Designing a minibinder for the PTS system oligo-beta-mannoside-specific EIIA component

The target is the PTS system oligo-beta-mannoside-specific EIIA component: MEQMKITNLTDEQISFQLILHSGNARSCIIQSLRAYKEGKKDEADALIAKAEQDLSAAHDIHFQMIQKESGGEATAFSLLLMHAEDHLMSTLSMKELVKEMLDLFKTKNI

The starting minibinder is: QSSAEQKEEVKEAIDWVIIKFGEMADAPLQVLIDVVEEKFGQGEEPDYAEFRRKLAKVAEAYSKEILGRVRAV

Every structure and outcome here is a computed prediction, and none comes from a measurement.

The binder's R71, in helix 2, forms a salt bridge with target E100 and a backbone hydrogen bond to target K108. True or false: R71→K weakens binding? False; predicted binding barely shifts, and the starting design remains the running best. Lysine keeps the hydrogen bond and trades the salt bridge for contact with target L104, which suggests the bridge is dispensable.

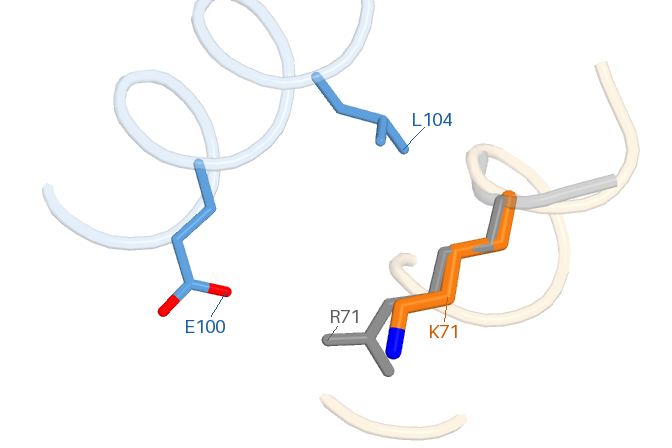
R71→K beside target E100 and L104, with the old side chain gray, the new one orange and target residues blue. Here and below, any dashes link polar atoms that lie close in one sampled model; the discussion ignores those that don't recur across predictions.

Also in helix 2, L55 rests against target D86, and I66 against target L97. How do L55→E and I66→M alter the way the binder recognises the target? Predicted recognition worsens, and the pair is dropped. Methionine still reaches L97, but glutamate brings a negative charge close to D86, so repulsion is a plausible cause.

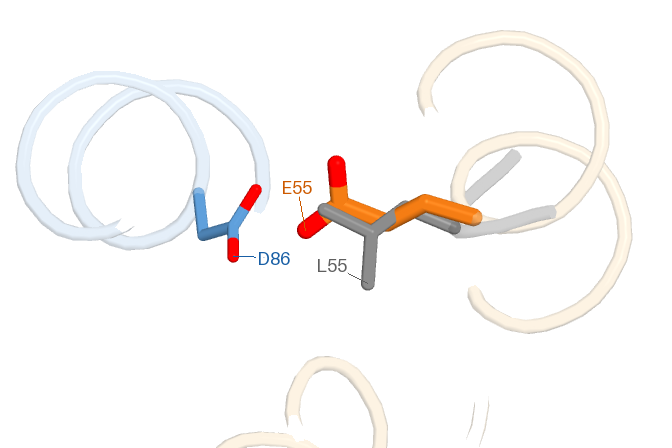
L55→E beside target D86.

In the binder's helix 1, neither S3 nor V35 has a lasting contact with the target. Do S3→L and V35→H do anything to binding at all? Yes, they are predicted to strengthen it, and this variant becomes the running best. Leucine only grazes target N109 and I110, histidine finds no steady partner, and binder L32 loses target L79. These contacts do not explain the gain.

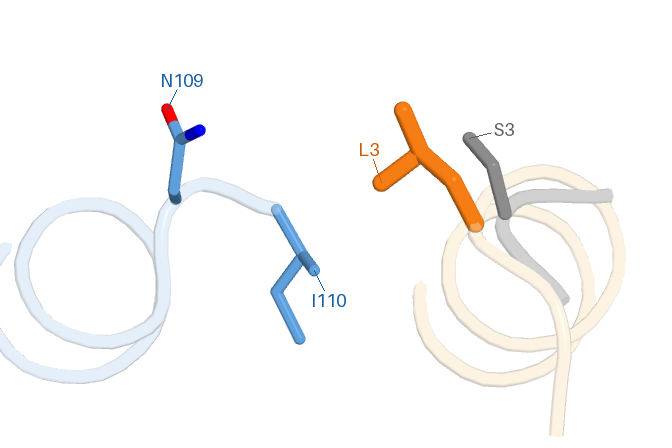
S3→L beside target N109 and I110.

Binder L32 touches target M82, while binder V70 sits against target M101, L104 and F105. What are L32→E and V70→L likely to do to binding? Likely diminish it greatly, so neither is kept. The variant cannot be placed reliably on the target. A charge beside nonpolar M82 could be responsible, as could crowding by the larger leucine.

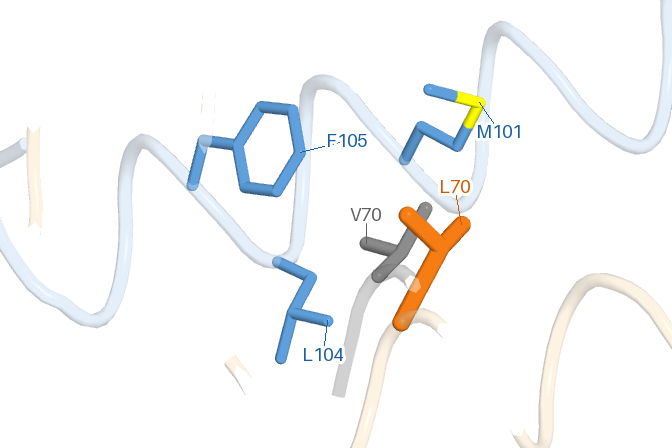
V70→L with target M101, L104 and F105.

F21, in the binder's helix 1, nestles among target I30, L33, M94, L97 and V98. Is F21→Y likely to make the binder stickier? No, likely far less sticky, and phenylalanine stays. Tyrosine holds only M94 and V98, and binder M24 and L67 lose contacts too. This oily patch probably has trouble accommodating the added hydroxyl, which needs both room and a hydrogen-bond partner.

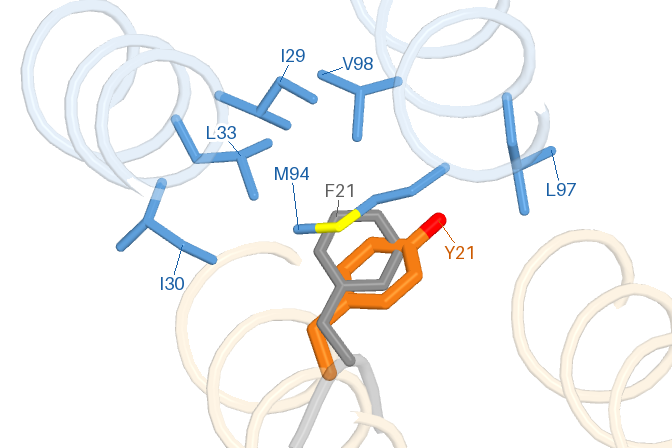
F21→Y among target I29, I30, L33, M94, L97 and V98.

Earlier in that helix, V10 touches target Y36, F105 and I110. True or false: V10→W, together with F21→L in the oily patch, makes a weaker binder? True, it is predicted to be much weaker and is set aside. Tryptophan loses Y36, and leucine retains only target I30 and M94. Too much bulk at one position or too little at the other could be at fault.

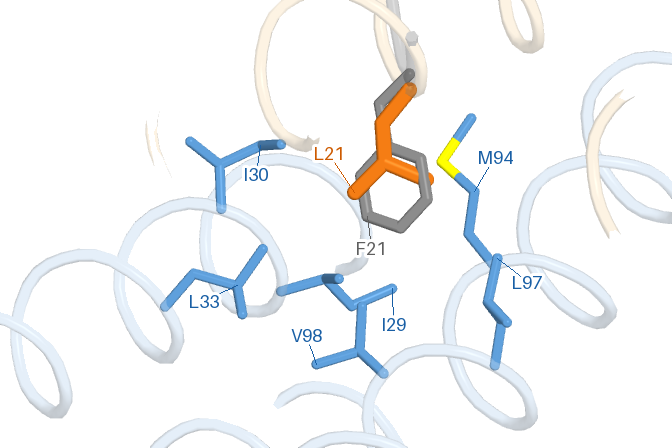
F21→L among target I29, I30, L33, M94, L97 and V98.

Binder L67, in helix 2, lies against target L97 and E100, and binder V10 still meets target Y36, F105 and I110. How do V10→A and L67→M alter recognition? It improves in the prediction, and both mutations join the running best. Alanine gives up Y36, while methionine keeps leucine's partners. Binder K7 now reaches target I110, and binder D15 settles against target K37. A smaller residue may let helix 1 sit closer, though the credit cannot be divided between the mutations.

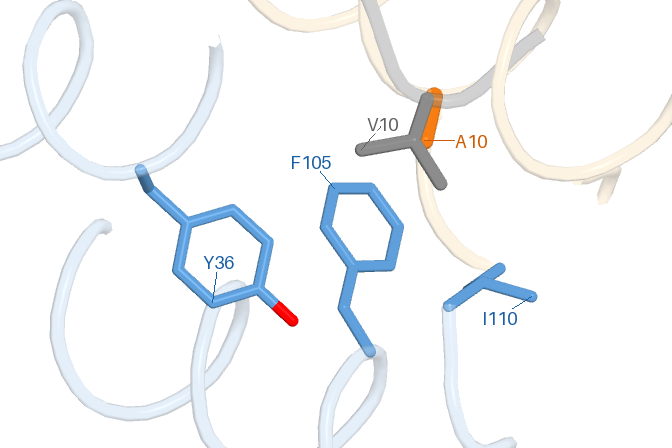
V10→A with target Y36, F105 and I110.

Binder F21 now contacts target L33, M94, L97 and V98, and binder L55 meets target D86. Do F21→E and L55→F make any difference to binding? Yes, they sharply weaken predicted binding and are discarded. Glutamate forms a salt bridge with target R26 but keeps only M94 of the old partners, while the new phenylalanine lies on target M89 and S90. The bridge probably cannot repay the lost hydrophobic packing.

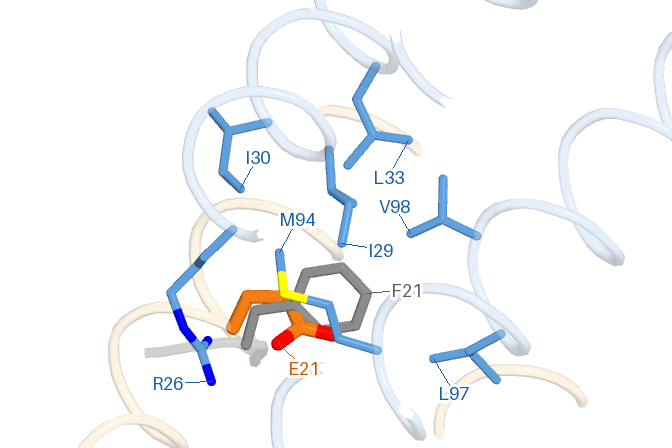
F21→E with target R26, I29, I30, L33, M94, L97 and V98.

In helix 1, binder V17 leans on target M101, and binder A25 brushes target R26 and M94. What are V17→F and A25→S likely to do to binding? Likely reduce it severely, so the running best stands. The ring meets target M94, L97 and V98, and serine just skims R26. The whole binder shifts, with its P28 and Y48 losing contacts, perhaps because the ring is too large for valine's space.

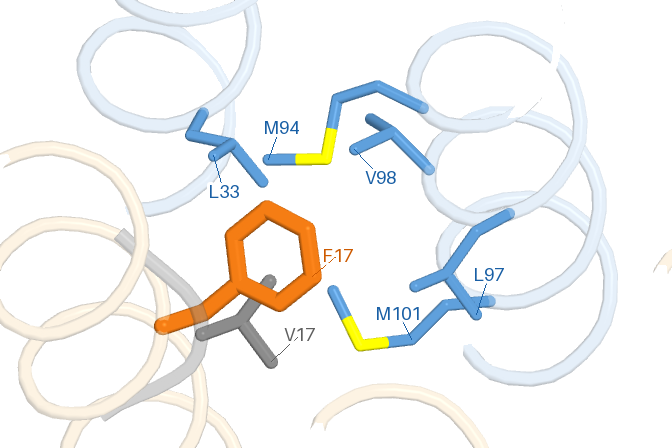
V17→F with target L33, M94, L97, V98 and M101.

Binder I14 touches target L33, K37, M101 and F105, and one turn along, I18 touches target I30 and L33. Are I14→M and I18→V likely to make the binder stickier? No, likely about as sticky as before, and both isoleucines stay. Methionine exchanges M101 for target Y36, while valine hardly reaches L33. These positions seem to tolerate modest changes that remain hydrophobic.

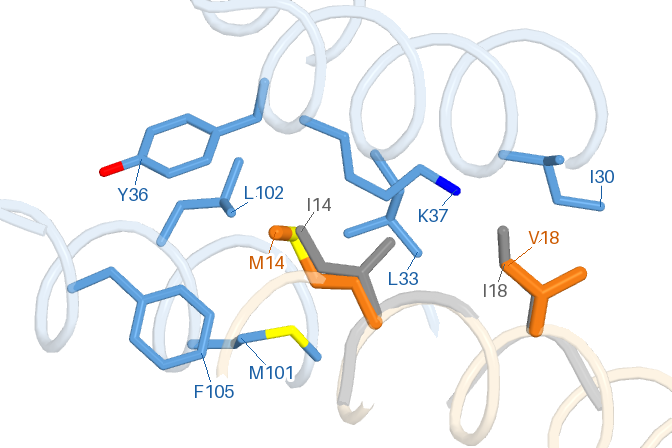
I14→M and I18→V with target I30, L33, Y36, K37, M101, L102 and F105.

I66, in the binder's helix 2, now makes only glancing contact with target L97. True or false: I66→R weakens binding? True, predicted binding falls steeply, and the mutation is rejected. No trustworthy bound arrangement emerges, so the reason is uncertain. A long, charged side chain may fit poorly beside this largely nonpolar stretch of the target, however little the old residue touches it.

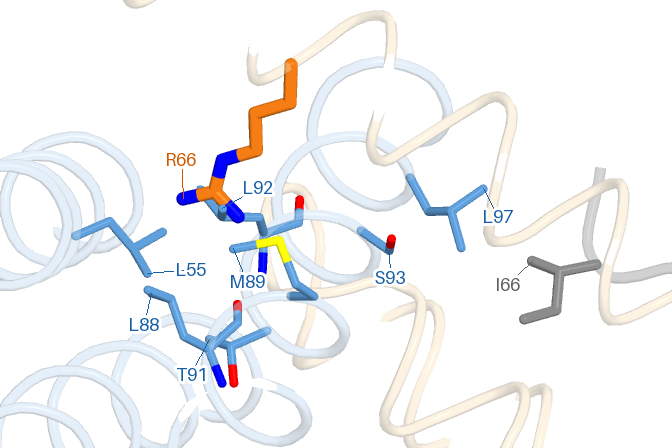
I66→R, laid onto the earlier design's pose, with target L55, L88, M89, T91, L92, S93 and L97.

Binder A10 sits against target F105 and I110. How does A10→F change the way the binder recognises the target? Modelled recognition worsens, so alanine remains. The ring adds target Y36 and K37, but binder K7 loses I110, and binder D15 no longer presses on K37. Those are the contacts that arrive with the alanine variant, suggesting that bulk here props helix 1 away.

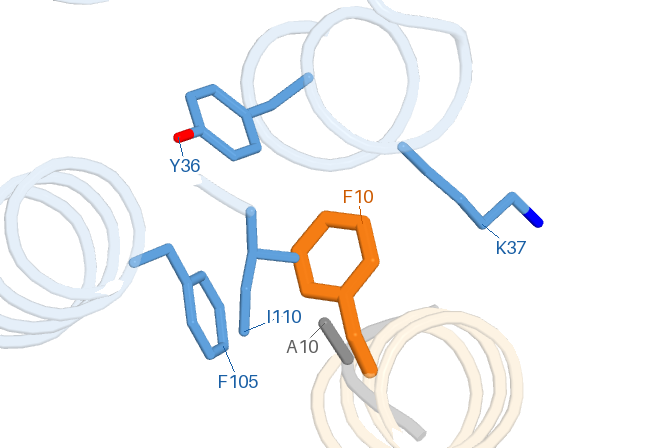
A10→F with target Y36, K37, F105 and I110.

Binder A13 lightly touches target M101 and F105, a turn from where A10 meets target F105 and I110. Do A10→L and A13→E affect binding at all? Yes, they are computed to weaken it greatly, and both alanines stay. Leucine gains target Y36 but loses I110, glutamate has no stable partner, and binder K7 and D15 lose the same packing again. Extra bulk and an unpaired charge may both contribute.

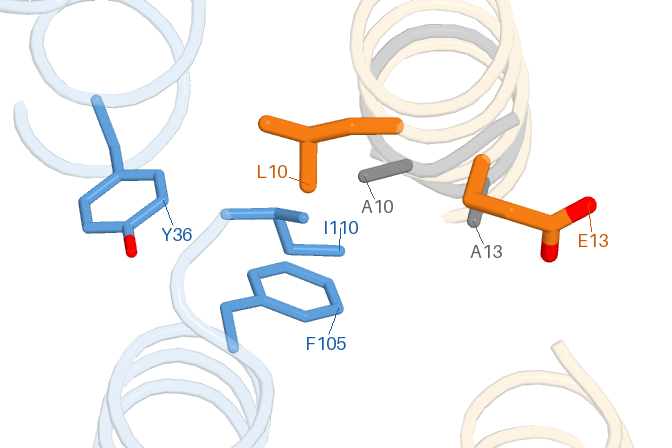
A10→L and A13→E with target Y36, F105 and I110.

Binder F21 rests on target L33, M94, L97 and V98, while its neighbour G22 makes no consistent contact. What are F21→L and G22→D likely to do to binding? Likely next to nothing, and the running best is unchanged. Leucine touches target I30 and M94, aspartate stays clear, and binder A25 settles on target R26. Leucine thus appears acceptable in this setting, which casts suspicion on tryptophan in the earlier pairing, although the backgrounds differ.

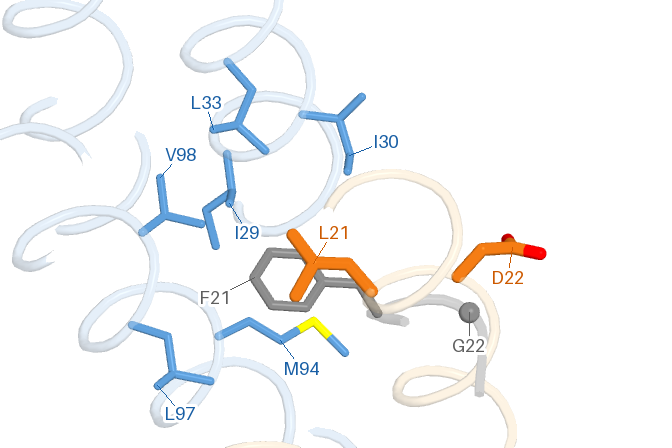
F21→L and G22→D with target I29, I30, L33, M94, L97 and V98.

Near the start of helix 1, binder Q6 contacts target I110, and binder I14 spans target L33, K37, M101 and F105. Are Q6→M and I14→V likely to make the binder stickier? No, its grip is likely unchanged, and neither is carried forward. Methionine adds target K108, while valine gains target Y36 but loses M101 and F105. The salt bridge from binder R71 to target E100 also goes. Gains and losses may roughly cancel.

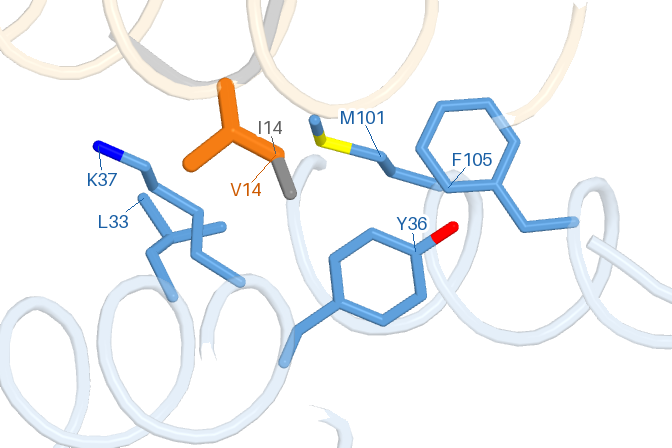
I14→V with target L33, Y36, K37, M101 and F105.

Next to I14 and its mostly nonpolar partners, binder D15 forms a salt bridge with target K37. True or false: I14→V with D15→A makes a weaker binder? True, it is expected to be far weaker and is not kept. Valine has the same partners as in the previous variant, but alanine scarcely reaches K37. The missing salt bridge is the likeliest cause, though the absence of Q6→M could also matter.

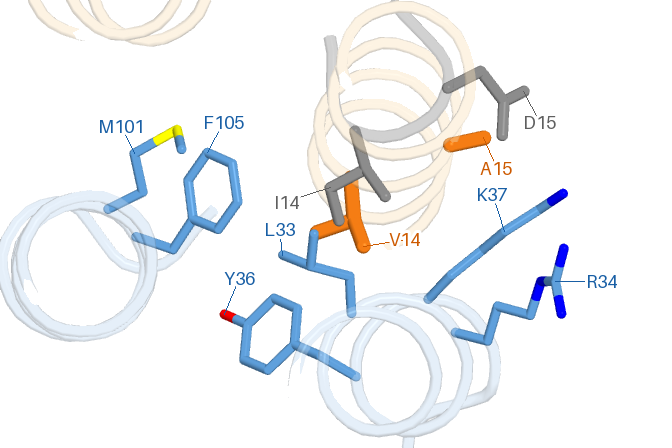
I14→V and D15→A with target L33, R34, Y36, K37, M101 and F105.

Between them, binder I14 and F21 cover target L33, K37, M94, L97, V98, M101 and F105. How do I14→D and F21→E alter recognition? Predicted recognition becomes much worse, and the variant is dropped. It has no dependable placement on the target, probably because burying two carboxylates on a mostly hydrophobic surface strips them of water and offers little in return.

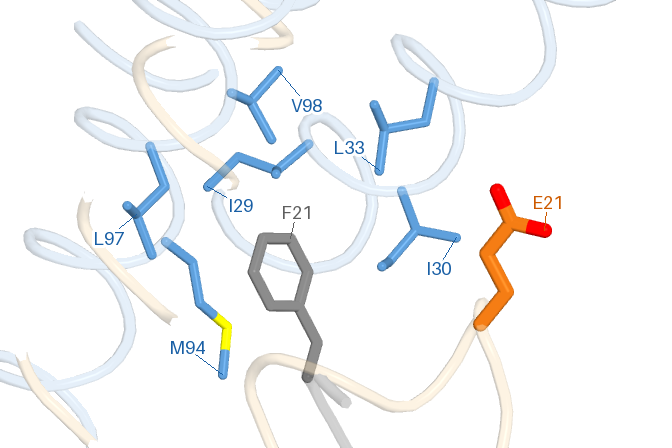
F21→E, laid onto the earlier design's pose, with target I29, I30, L33, M94, L97 and V98.

P28, within the binder's helix 1, touches target D86. Does P28→F do anything to binding? Yes, it strengthens predicted binding and enters the running best. Phenylalanine keeps D86 and extends to target M89 and S90. Binder L32 gains target L79 and H83, although a few contacts elsewhere are lost. The ring probably covers more surface, and replacing proline may also steady the helix.

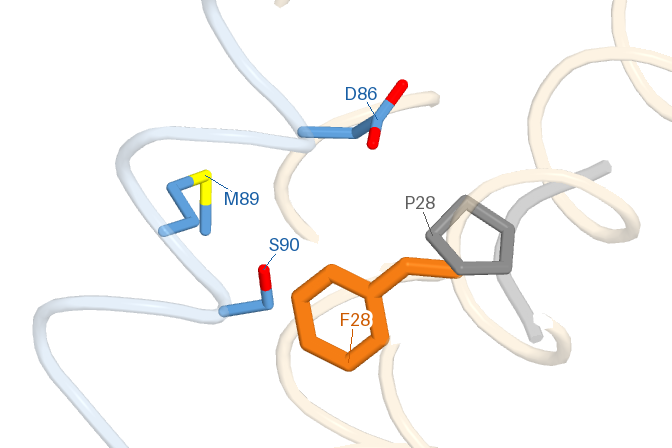
P28→F with target D86, M89 and S90.

This last variant is the best overall. It carries S3→L, V10→A, P28→F, V35→H and L67→M, has a confidently modelled interface, and is predicted to bind far better than the start: QSLAEQKEEAKEAIDWVIIKFGEMADAFLQVLIDHVEEKFGQGEEPDYAEFRRKLAKVAEAYSKEIMGRVRAV

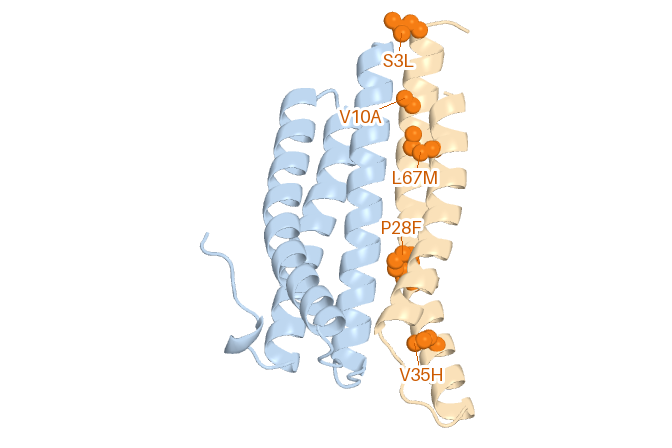
The final complex, with the target pale blue, the binder pale orange and side chains that differ from the start as orange spheres.

Against this target, the predictions favor a broad hydrophobic face with a few well-placed charges. On helix 1, binder I14, V17, I18 and F21 cover the target's patch around L33, M94, L97 and M101. Position 21 suits phenylalanine and in one setting accepts leucine, while positions 14 and 18 allow some nonpolar exchange. Size preferences are local: alanine is favored at binder position 10, facing target F105 and I110, and phenylalanine at position 28, facing target D86, M89 and S90.

In the final model, binder L32, P46, Y48 and F51 gather around target M82, and binder I66, M67 and V70 line target L97, M101 and F105. Binder D15 pairs with target K37, a salt bridge that appears worth keeping. Binder R52 pairs with target E69 and E85, though no variant tests it.

The predictions disfavor phenylalanine at binder position 10, tyrosine at 21 and arginine at 66. Less certainly, since the mutations come in pairs, they also argue against a large ring at 17 and acidic side chains at 13, 14, 21, 32 and 55.